# Minibinder substitutions against a bacterial molybdopterin synthase catalytic subunit

The target is the catalytic subunit of a bacterial molybdopterin synthase.

Target sequence: MNPLFKISTSPLEALDLRGSLADEKAGGYVSFEGWVRDCNEGHEVISLEYEVYAELAEKEGSRILSEVTGKFGVRGARCFHRVGHLNLGEMAVWVGVTAVHRDNAFLACRYIIDEVKKRVPIWKKEHYQSGDSGWVGSSPASTGDPDSQPSQ

Starting binder: MSLEEKLAKVARKIARTEARHLKFIGKYGKLKAGPQTAANRAKKAKYLKKAHKTMDKLAKYDREQARLKQ

Structure prediction before any mutation:
């Protein structure tokens, strides 16, 4: 199955993402979903806007998925990132991986999301209850986000 | 130049170009977060153009690397 990285202007929830990776020869499926939350770094987030340069994002995303195939030997790998305006709770990003053995699927899924956040030029603008707003880059940004806390 | 030396050279070009690409994207992001004056918009456009050029170079080097590994 050919890897696919795609930027979507439509809600990811309307897509048959898992079904697109159906594979009778795969023993495991692993996915990651990133959702818009109502709180970030102590601020109440009321909406989000994602901006991307689709040509650059798709080229870099494709390079990441190519690396995954070589490093982990997975059977299928896909990543979709939503752009435009998102409401709270909407899915911003989905990663899906299929593999013969589950360990490879877990490793590949983790690699994909980490490298996408590091390398793919996607920026989000958060709008806060206070009326302030701010752009957040493609790098891991949060130091106060409880969900991003590293393992100790 | 040996095959091993050609492979090492293209790998260094890829790594250097990846580092420059991320730097240009980072500079673009900082300008995006700041005041949107005419001067800053021009700087943003410059770094975006540089990011496109580094991505084109990566595509070229990826093809060269693939050819050498055949």
């Amino acid at each position: 199955m050919n890897p696919l990285f795609k930027i979507s202007t439509s809600p990811l929830e309307a897509l048959d993402l898992r079904g697109s990776l159906a594979d009778e020869k795969a023993g495991g499926y692993v996915s990651f979903e990133g959702w818009v939350r109502d709180c970030n770094e102590g601020h109440e987030v009321i909406s989000l806007e994602y901006e991307v340069y689709a040509e650059l994002a798709e080229k870099e995303g494709s390079r990441i998925l190519s690396e995954v195939t070589g490093k982990f030997g997975v059977r299928g790998a896909r990543c979709f990132h939503r752009v435009g305006h998102l409401n709270l709770g909407e899915m911003a990003v989905w990663v899906g991986v299929t593999a013969v053995h589950r360990d490879n699927a877990f490793l590949a899924c983790r690699y994909i999301i980490d490298e996408v956040k590091k390398r793919v030029p996607i920026w989000k603008k958060e709008h806060y209850q206070s009326g302030d707003s701010g752009w957040v880059g493609s790098s891991p940004a949060s130091t106060g986000d409880p969900d991003s806390q590293p393992s100790q | 130049m040996s095959l091993e030396e050609k492979l090492a050279k293209v790998a260094r070009k890829i790594a250097r170009t990846e580092a420059r690409h991320l730097k240009f994207i980072g500079k673009y992001g900082k300008l995006k977060a700041g005041p949107q004056t005419a001067a800053n918009r021009a700087k943003k456009a410059k770094y975006l153009k540089k990011a496109h050029k580094t991505m084109d170079k990566l595509a070229k080097y990826d093809r060269e690397q693939a050819r050498l590994k055949q």

All structures and binding effects described here were computed, and none was measured.

## Helix 2 against the target's Tyr53 to Arg63

The first variant combined L48F and M55Y in the binder's second helix. Leu48 had rested on the target's Tyr53, and Met55 had lain across its Leu56, Lys59 and Glu60. By the model, the variant was far less likely to bind than the starting design. It had no reliable placement on the target. One or both rings may have been too bulky for sites that had held more pliable side chains.

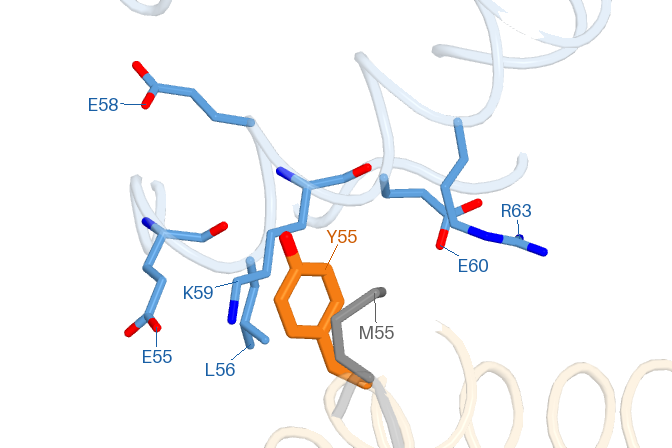
M55Y, overlaid on the starting pose near the target's Leu56, Lys59 and Glu60, with the old side chain gray, the new one orange and target residues blue. Only one of the repeated predictions is pictured each time, with dashes for its possible hydrogen bonds; the description keeps to bonds found in a majority of the models.

H52E replaced a binder histidine that sat against the target's Leu56. The model judged this variant more likely to bind, and it became the current lead. Glu52 packed on the target's Tyr53 and hydrogen-bonded to it, which probably helped fix the helix in place. The binder's His21 also gained a hydrogen bond to target Glu60, while its Leu22 and Tyr28 stopped packing on target Arg119 and Tyr53, respectively.

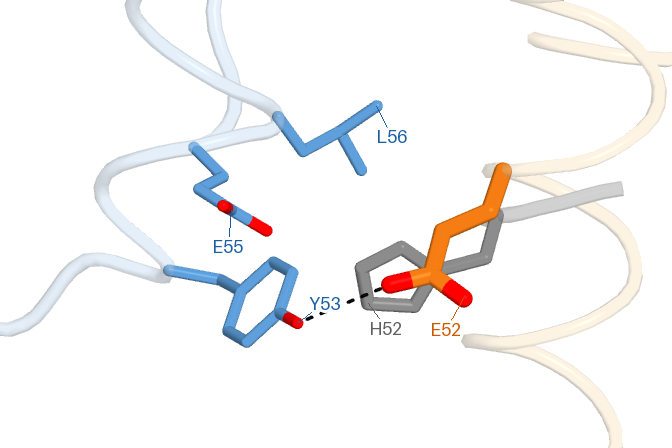
H52E beside the target's Tyr53, Glu55 and Leu56.

E52G and D56N together altered the binder's new link to target Tyr53 and the salt bridge from its Asp56 to target Lys59. Binding became much less likely in the model. The pose moved, with Gly52 only grazing the target's Leu56 and Asn56 only grazing its Lys59. Losing a side chain, losing a charge or loosening the helix with glycine could each have contributed.

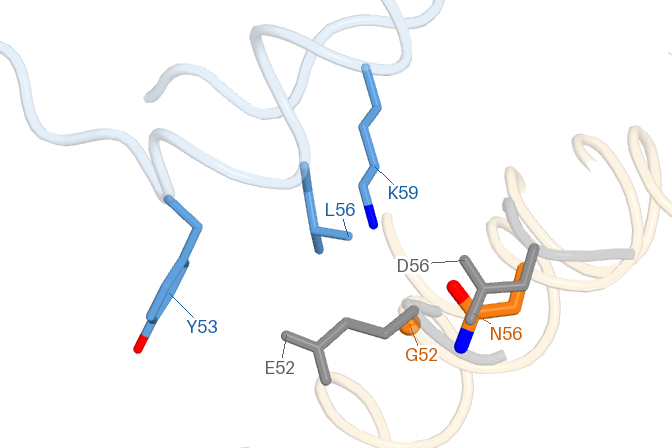
E52G and D56N with the target's Tyr53, Leu56 and Lys59.

L58P put proline in place of the binder leucine that leaned on target Arg63. This variant was far less likely to bind than the current lead, by the model, and no dependable pose emerged. Proline lacks the backbone amide hydrogen that a helix needs, so it probably distorted helix 2.

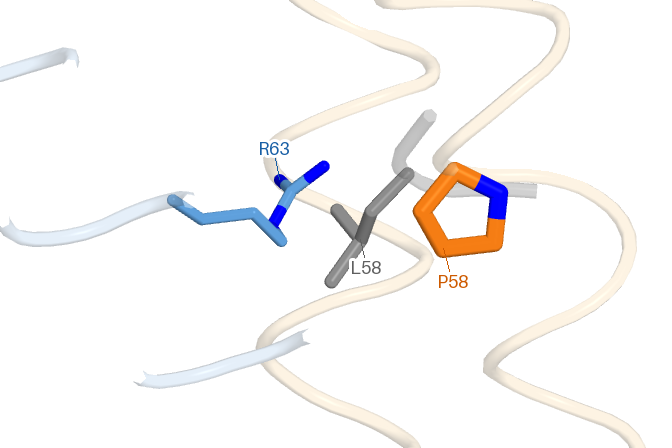
L58P next to the target's Arg63.

L58F gave the same Arg63-facing position an aromatic ring. The modelled likelihood of binding fell steeply. Phe58 still packed on the target's Arg63, and the binder's His21 and Leu22 gained packing on target Leu56 and Arg119. However, His21 lost its hydrogen bond to target Glu60, and binder Asp56 lost its salt bridge to target Lys59. The larger side chain seems to have been accommodated at the expense of these polar contacts.

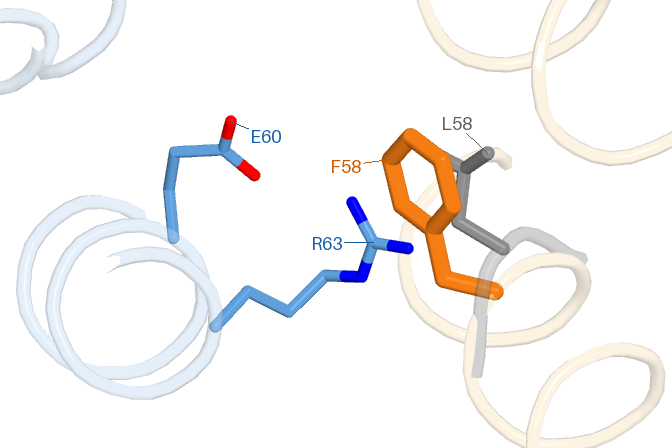
L58F with the target's Glu60 and Arg63.

## Helix 1 and the charged contacts

K32L and D62E changed opposite ends of the interface. The binder's Lys32 had paired with target Glu51 while lying on Trp123 and Trp135, and its Asp62 had paired with target Arg63. The model rated the variant much less likely to bind and could not place it with confidence. Leucine cannot form a salt bridge, and glutamate keeps aspartate's charge but changes its reach. Either could have mattered.

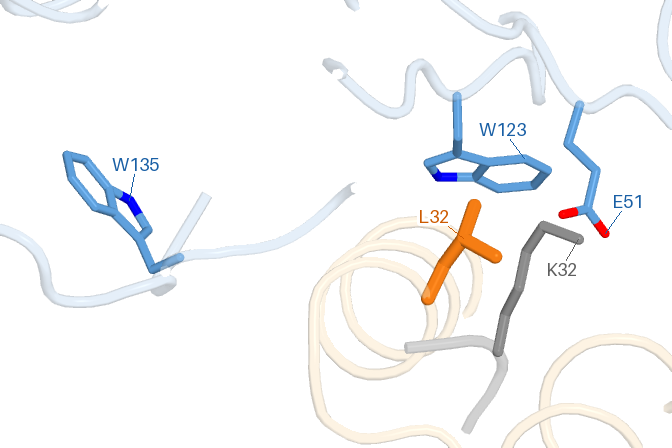
K32L among the target's Glu51, Trp123 and Trp135.

G26Q added a side chain at a binder position with no consistent target contact. The variant was about as likely to bind as the current lead, by the model, and was not carried forward. Gln26 touched the target's Ala141, a contact near the end of the chain that apparently added little.

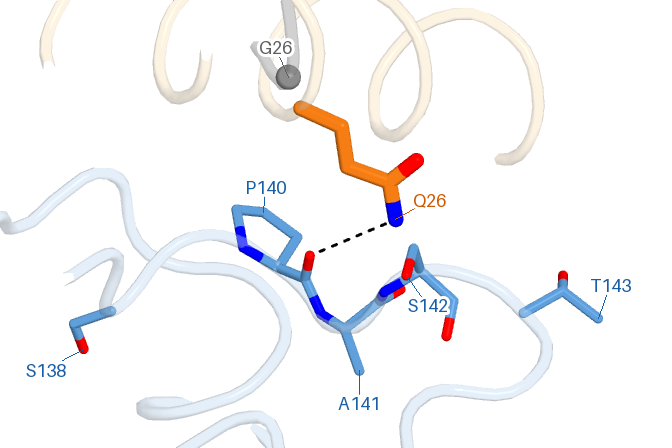
G26Q near the target's Pro140, Ala141 and Ser142.

E18K, Y28F and D56Y came as a set. The binder's Glu18 had formed a salt bridge with target Arg63 while sitting near the like-charged Glu67. Its Tyr28 had packed on target Trp123, and its Asp56 had paired with target Lys59. The model found binding far less likely and gave no trustworthy pose. Setting a positive charge beside Arg63 and removing the partner of Lys59 were plausible causes, though no substitution was isolated.

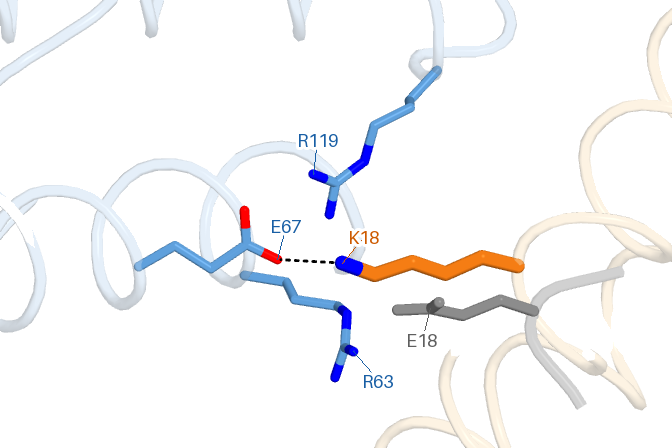
E18K with the target's Arg63, Glu67 and Arg119.

## The middle of helix 2

M55R introduced a charge where the binder's methionine had covered target Leu56, Lys59 and Glu60. By the model, this alone made the design much less likely to bind. No well-defined complex was predicted. Arginine might have paired with Glu60, but its bulky, charged tip probably suited the leucine and lysine poorly. Together with the earlier tyrosine variant, this suggested a site that prefers a slim, nonpolar chain.

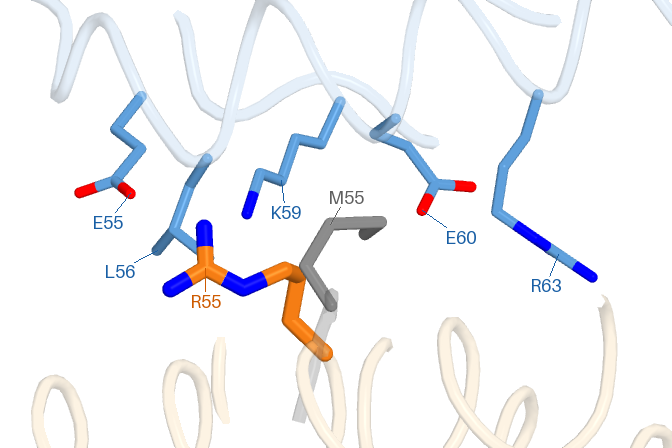
M55R by the target's Leu56, Lys59, Glu60 and Arg63.

D56E lengthened the binder's acidic partner for target Lys59, and L58F again replaced the leucine on target Arg63. The pair was far less likely to bind in the model. Phe58 stayed on Arg63, but Glu56 made no lasting contact. Binder Leu22 and Tyr28 gained packing, while the hydrogen bonds from binder His21 to target Glu60 and from binder Glu52 to target Tyr53 disappeared. L58F had already been costly alone, and the longer acid did not rescue it.

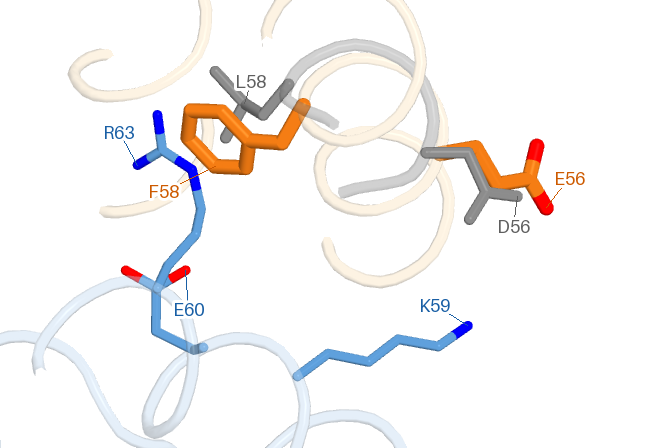
L58F and D56E with the target's Lys59, Glu60 and Arg63.

E52P removed the binder glutamate that packed on and hydrogen-bonded to target Tyr53. The model made this variant less likely to bind, though the drop was smaller than for L58P. In a shifted pose, Pro52 packed on the target's Tyr53 and Leu56, and binder Leu22 returned to target Arg119. That packing probably could not offset the missing hydrogen bond and the strain of a proline within a helix.

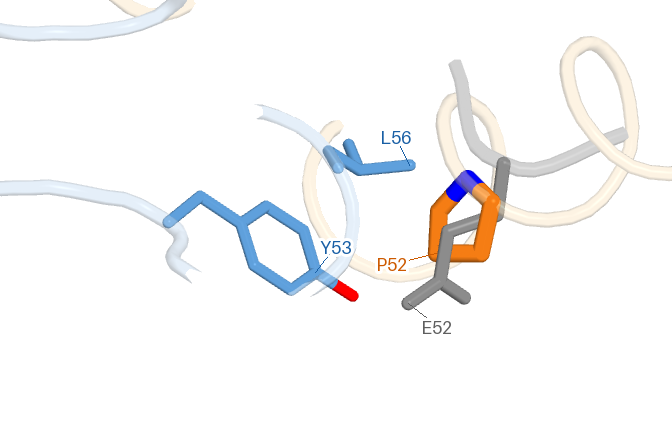
E52P against the target's Tyr53 and Leu56.

## Around the target's Tyr53 and Trp123

Y28F removed the hydroxyl from the binder ring resting on target Trp123, while E52N replaced the glutamate bonded to target Tyr53. Together they were more likely to bind, by the model, and this variant became the current lead. Phe28 packed on both Tyr53 and Trp123. Asn52 lay against the target's Glu55 and Leu56 and hydrogen-bonded to its Lys59. The binder's Leu48 and Ala51 also reached target Leu56 as its Met55 left that residue, and its Glu18 was no longer close to target Glu67. The gain may have come from the aromatic packing, the new hydrogen bond or both.

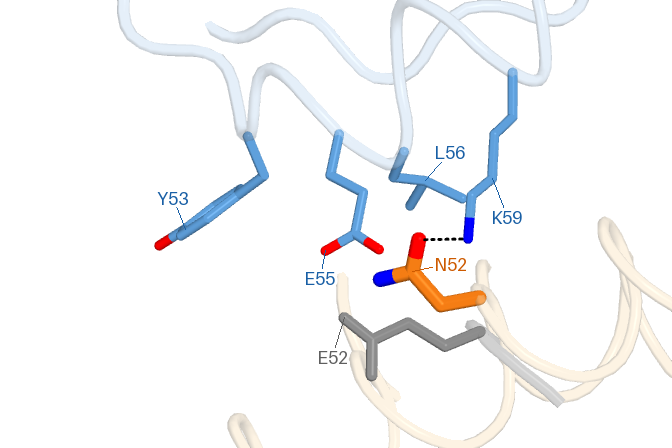
E52N with the target's Tyr53, Glu55, Leu56 and Lys59.

K32P and A51V followed. Binder Lys32 had been pairing with target Glu51 and packing on Trp123, and binder Ala51 had been touching target Leu56. The model's likelihood of binding dropped sharply. The binder shifted, leaving Pro32 without a steady contact and Val51 scarcely meeting Leu56, while Asn52 lost its packing on target Glu55 and Leu56. Proline removed a salt bridge and probably disturbed helix 1, although the branched valine may also have fitted poorly.

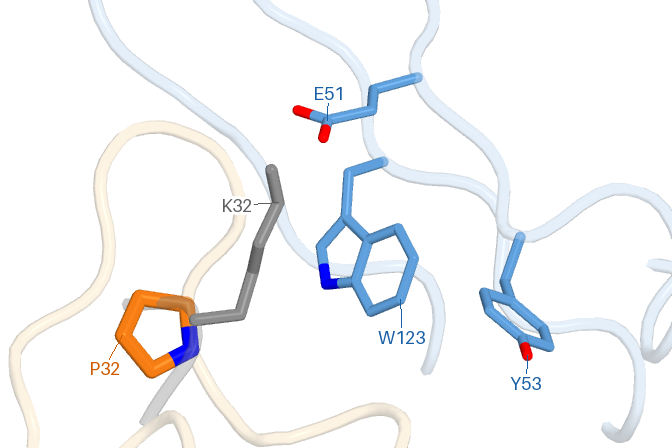
K32P near the target's Glu51, Tyr53 and Trp123.

## Around the target's Leu56 and Arg63

E18Q, A42K and N52E were made together. In the binder, Glu18 had paired with target Arg63, Ala42 had made no regular contact, and Asn52 had touched target Glu55, Leu56 and Lys59. By the model, binding was about equally likely, so the current lead stayed. The pose shifted, and Gln18 hydrogen-bonded to the target's Glu60 and Arg63. Lys42 found no partner, Glu52 only packed on target Leu56, and binder His21 left target Glu60. Gains and losses may have cancelled.

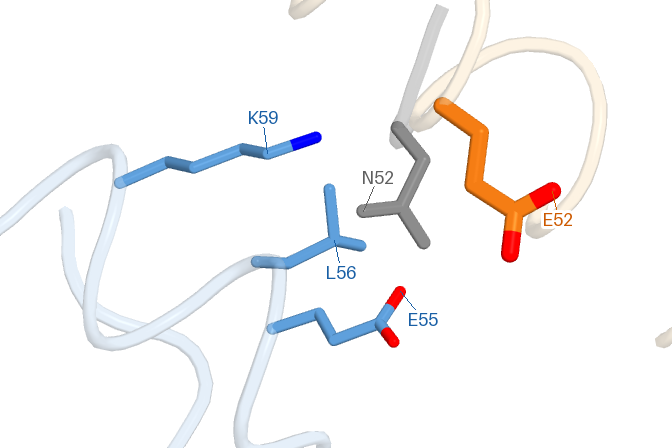
N52E beside the target's Glu55, Leu56 and Lys59.

E18A trimmed away the binder's acid facing target Arg63, and F28W enlarged the ring that packed on target Tyr53 and Trp123. The result was much less likely to bind, by the model, and its position on the target was uncertain. Alanine offered Arg63 no polar partner, and tryptophan may have crowded the aromatic patch.

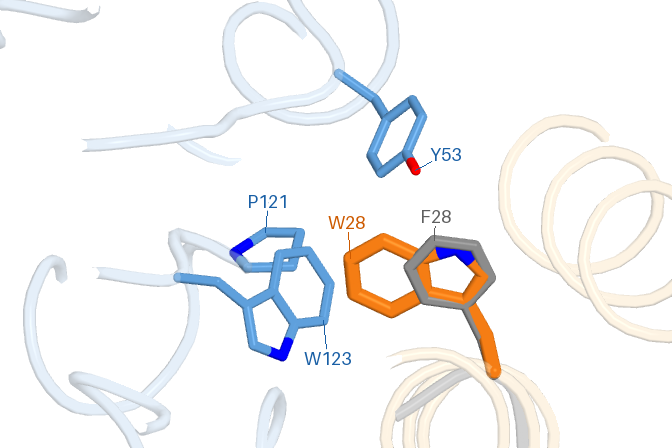
F28W, overlaid on the current lead's pose, with the target's Tyr53, Pro121 and Trp123.

I14F changed a binder isoleucine that just brushed target Arg63, and N52G removed the side chain touching target Glu55, Leu56 and Lys59. The model considered this pair far less likely to bind and did not settle on a pose. Both variants with Gly52 fared badly, consistent with a need for a side chain there, but each carried another substitution.

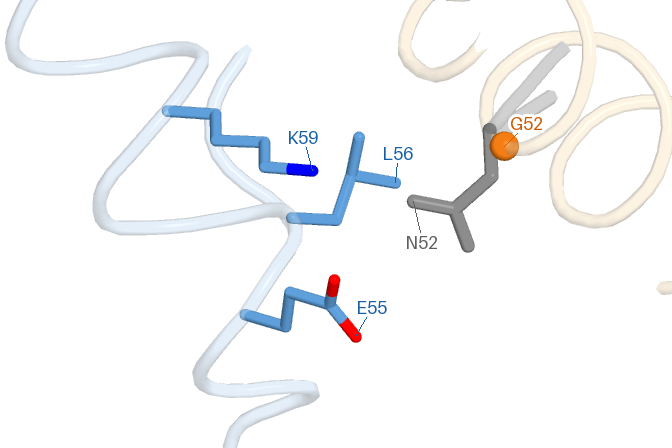
N52G with the target's Glu55, Leu56 and Lys59.

I14Y, E18D and N52L altered the binder's faint contact with target Arg63, its salt bridge to that arginine and its hydrogen bond to target Lys59. Binding was much less likely by the model, with no credible pose to inspect. Aspartate may have been too short, leucine could not supply the hydrogen bond, and tyrosine added bulk near Arg63. Their effects could not be separated.

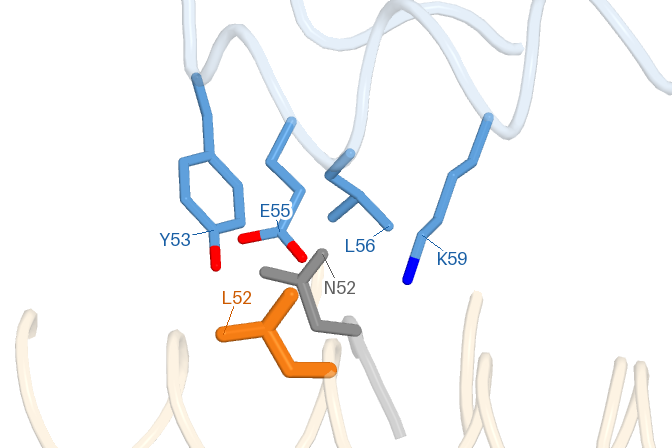
N52L near the target's Tyr53, Glu55, Leu56 and Lys59.

E18Q and N52E were tried again, this time with A59L. They replaced the binder's acid on target Arg63, its asparagine bonded to target Lys59 and an alanine with no stable contact. The model rated this variant more likely to bind, and it became the current lead. Gln18 hydrogen-bonded to the target's Glu60 and Arg63, and Glu52 bonded to its Tyr53 while packing on Tyr53 and Leu56. Binder Leu59 packed on target Lys59 and Arg63, whose long hydrocarbon stems suit a leucine. Because E18Q and N52E had been neutral alongside A42K, Leu59 was the likeliest source of the gain, though it was never tested alone.

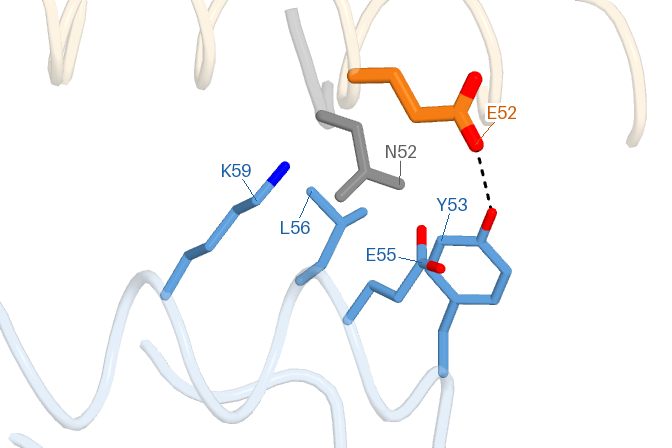
N52E with the target's Tyr53, Glu55, Leu56 and Lys59.

## The resulting complex

That last variant was the best overall, differing from the start by E18Q, Y28F, H52E and A59L. By the model, it was far more likely to bind than the starting design, and its interface was confidently predicted.

Final binder: MSLEEKLAKVARKIARTQARHLKFIGKFGKLKAGPQTAANRAKKAKYLKKAEKTMDKLLKYDREQARLKQ

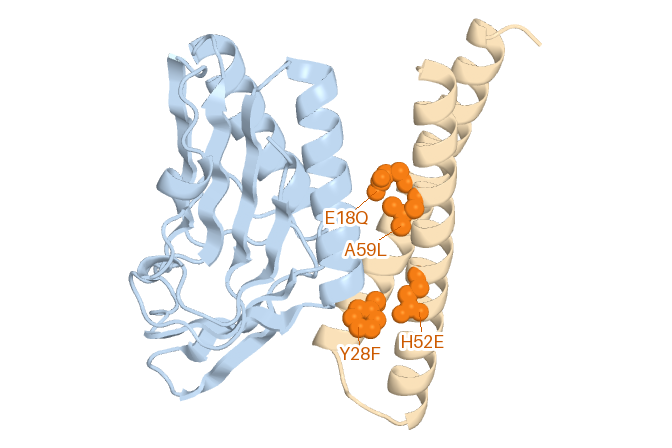
The whole final complex, with the target pale blue, the binder pale orange and side chains that differ from the start as orange spheres.

## What the target wants from a binder

The predictions favored surrounding the target's Arg63 with both polar and nonpolar groups. Binder Asp62 supplied a salt bridge, Gln18 hydrogen-bonded to it and to target Glu60, and Met55, Leu58 and Leu59 packed against it. Glutamate also served at binder position 18, whereas lysine, alanine and aspartate appeared only in poorly rated combinations.

Near the target's Tyr53 and Leu56, the model favored a hydrogen-bonding glutamate or asparagine at binder position 52, flanked by Leu48 and Met55. At the target's tryptophans, the best design used Phe28 on Trp123, and Lys32 lay on Trp123 and Trp135 while pairing with target Glu51. Binder Leu22 and Ile25 added nonpolar packing on target Arg119 and Pro121.

The clearest things to avoid, by these predictions, were proline within the binder's helices, arginine at position 55 and phenylalanine at 58. Glycine at 52, aromatic residues at 14, 48 or 55, tryptophan at 28 and replacements for Lys32 or Asp56 also looked unfavorable, but were seen only alongside other substitutions.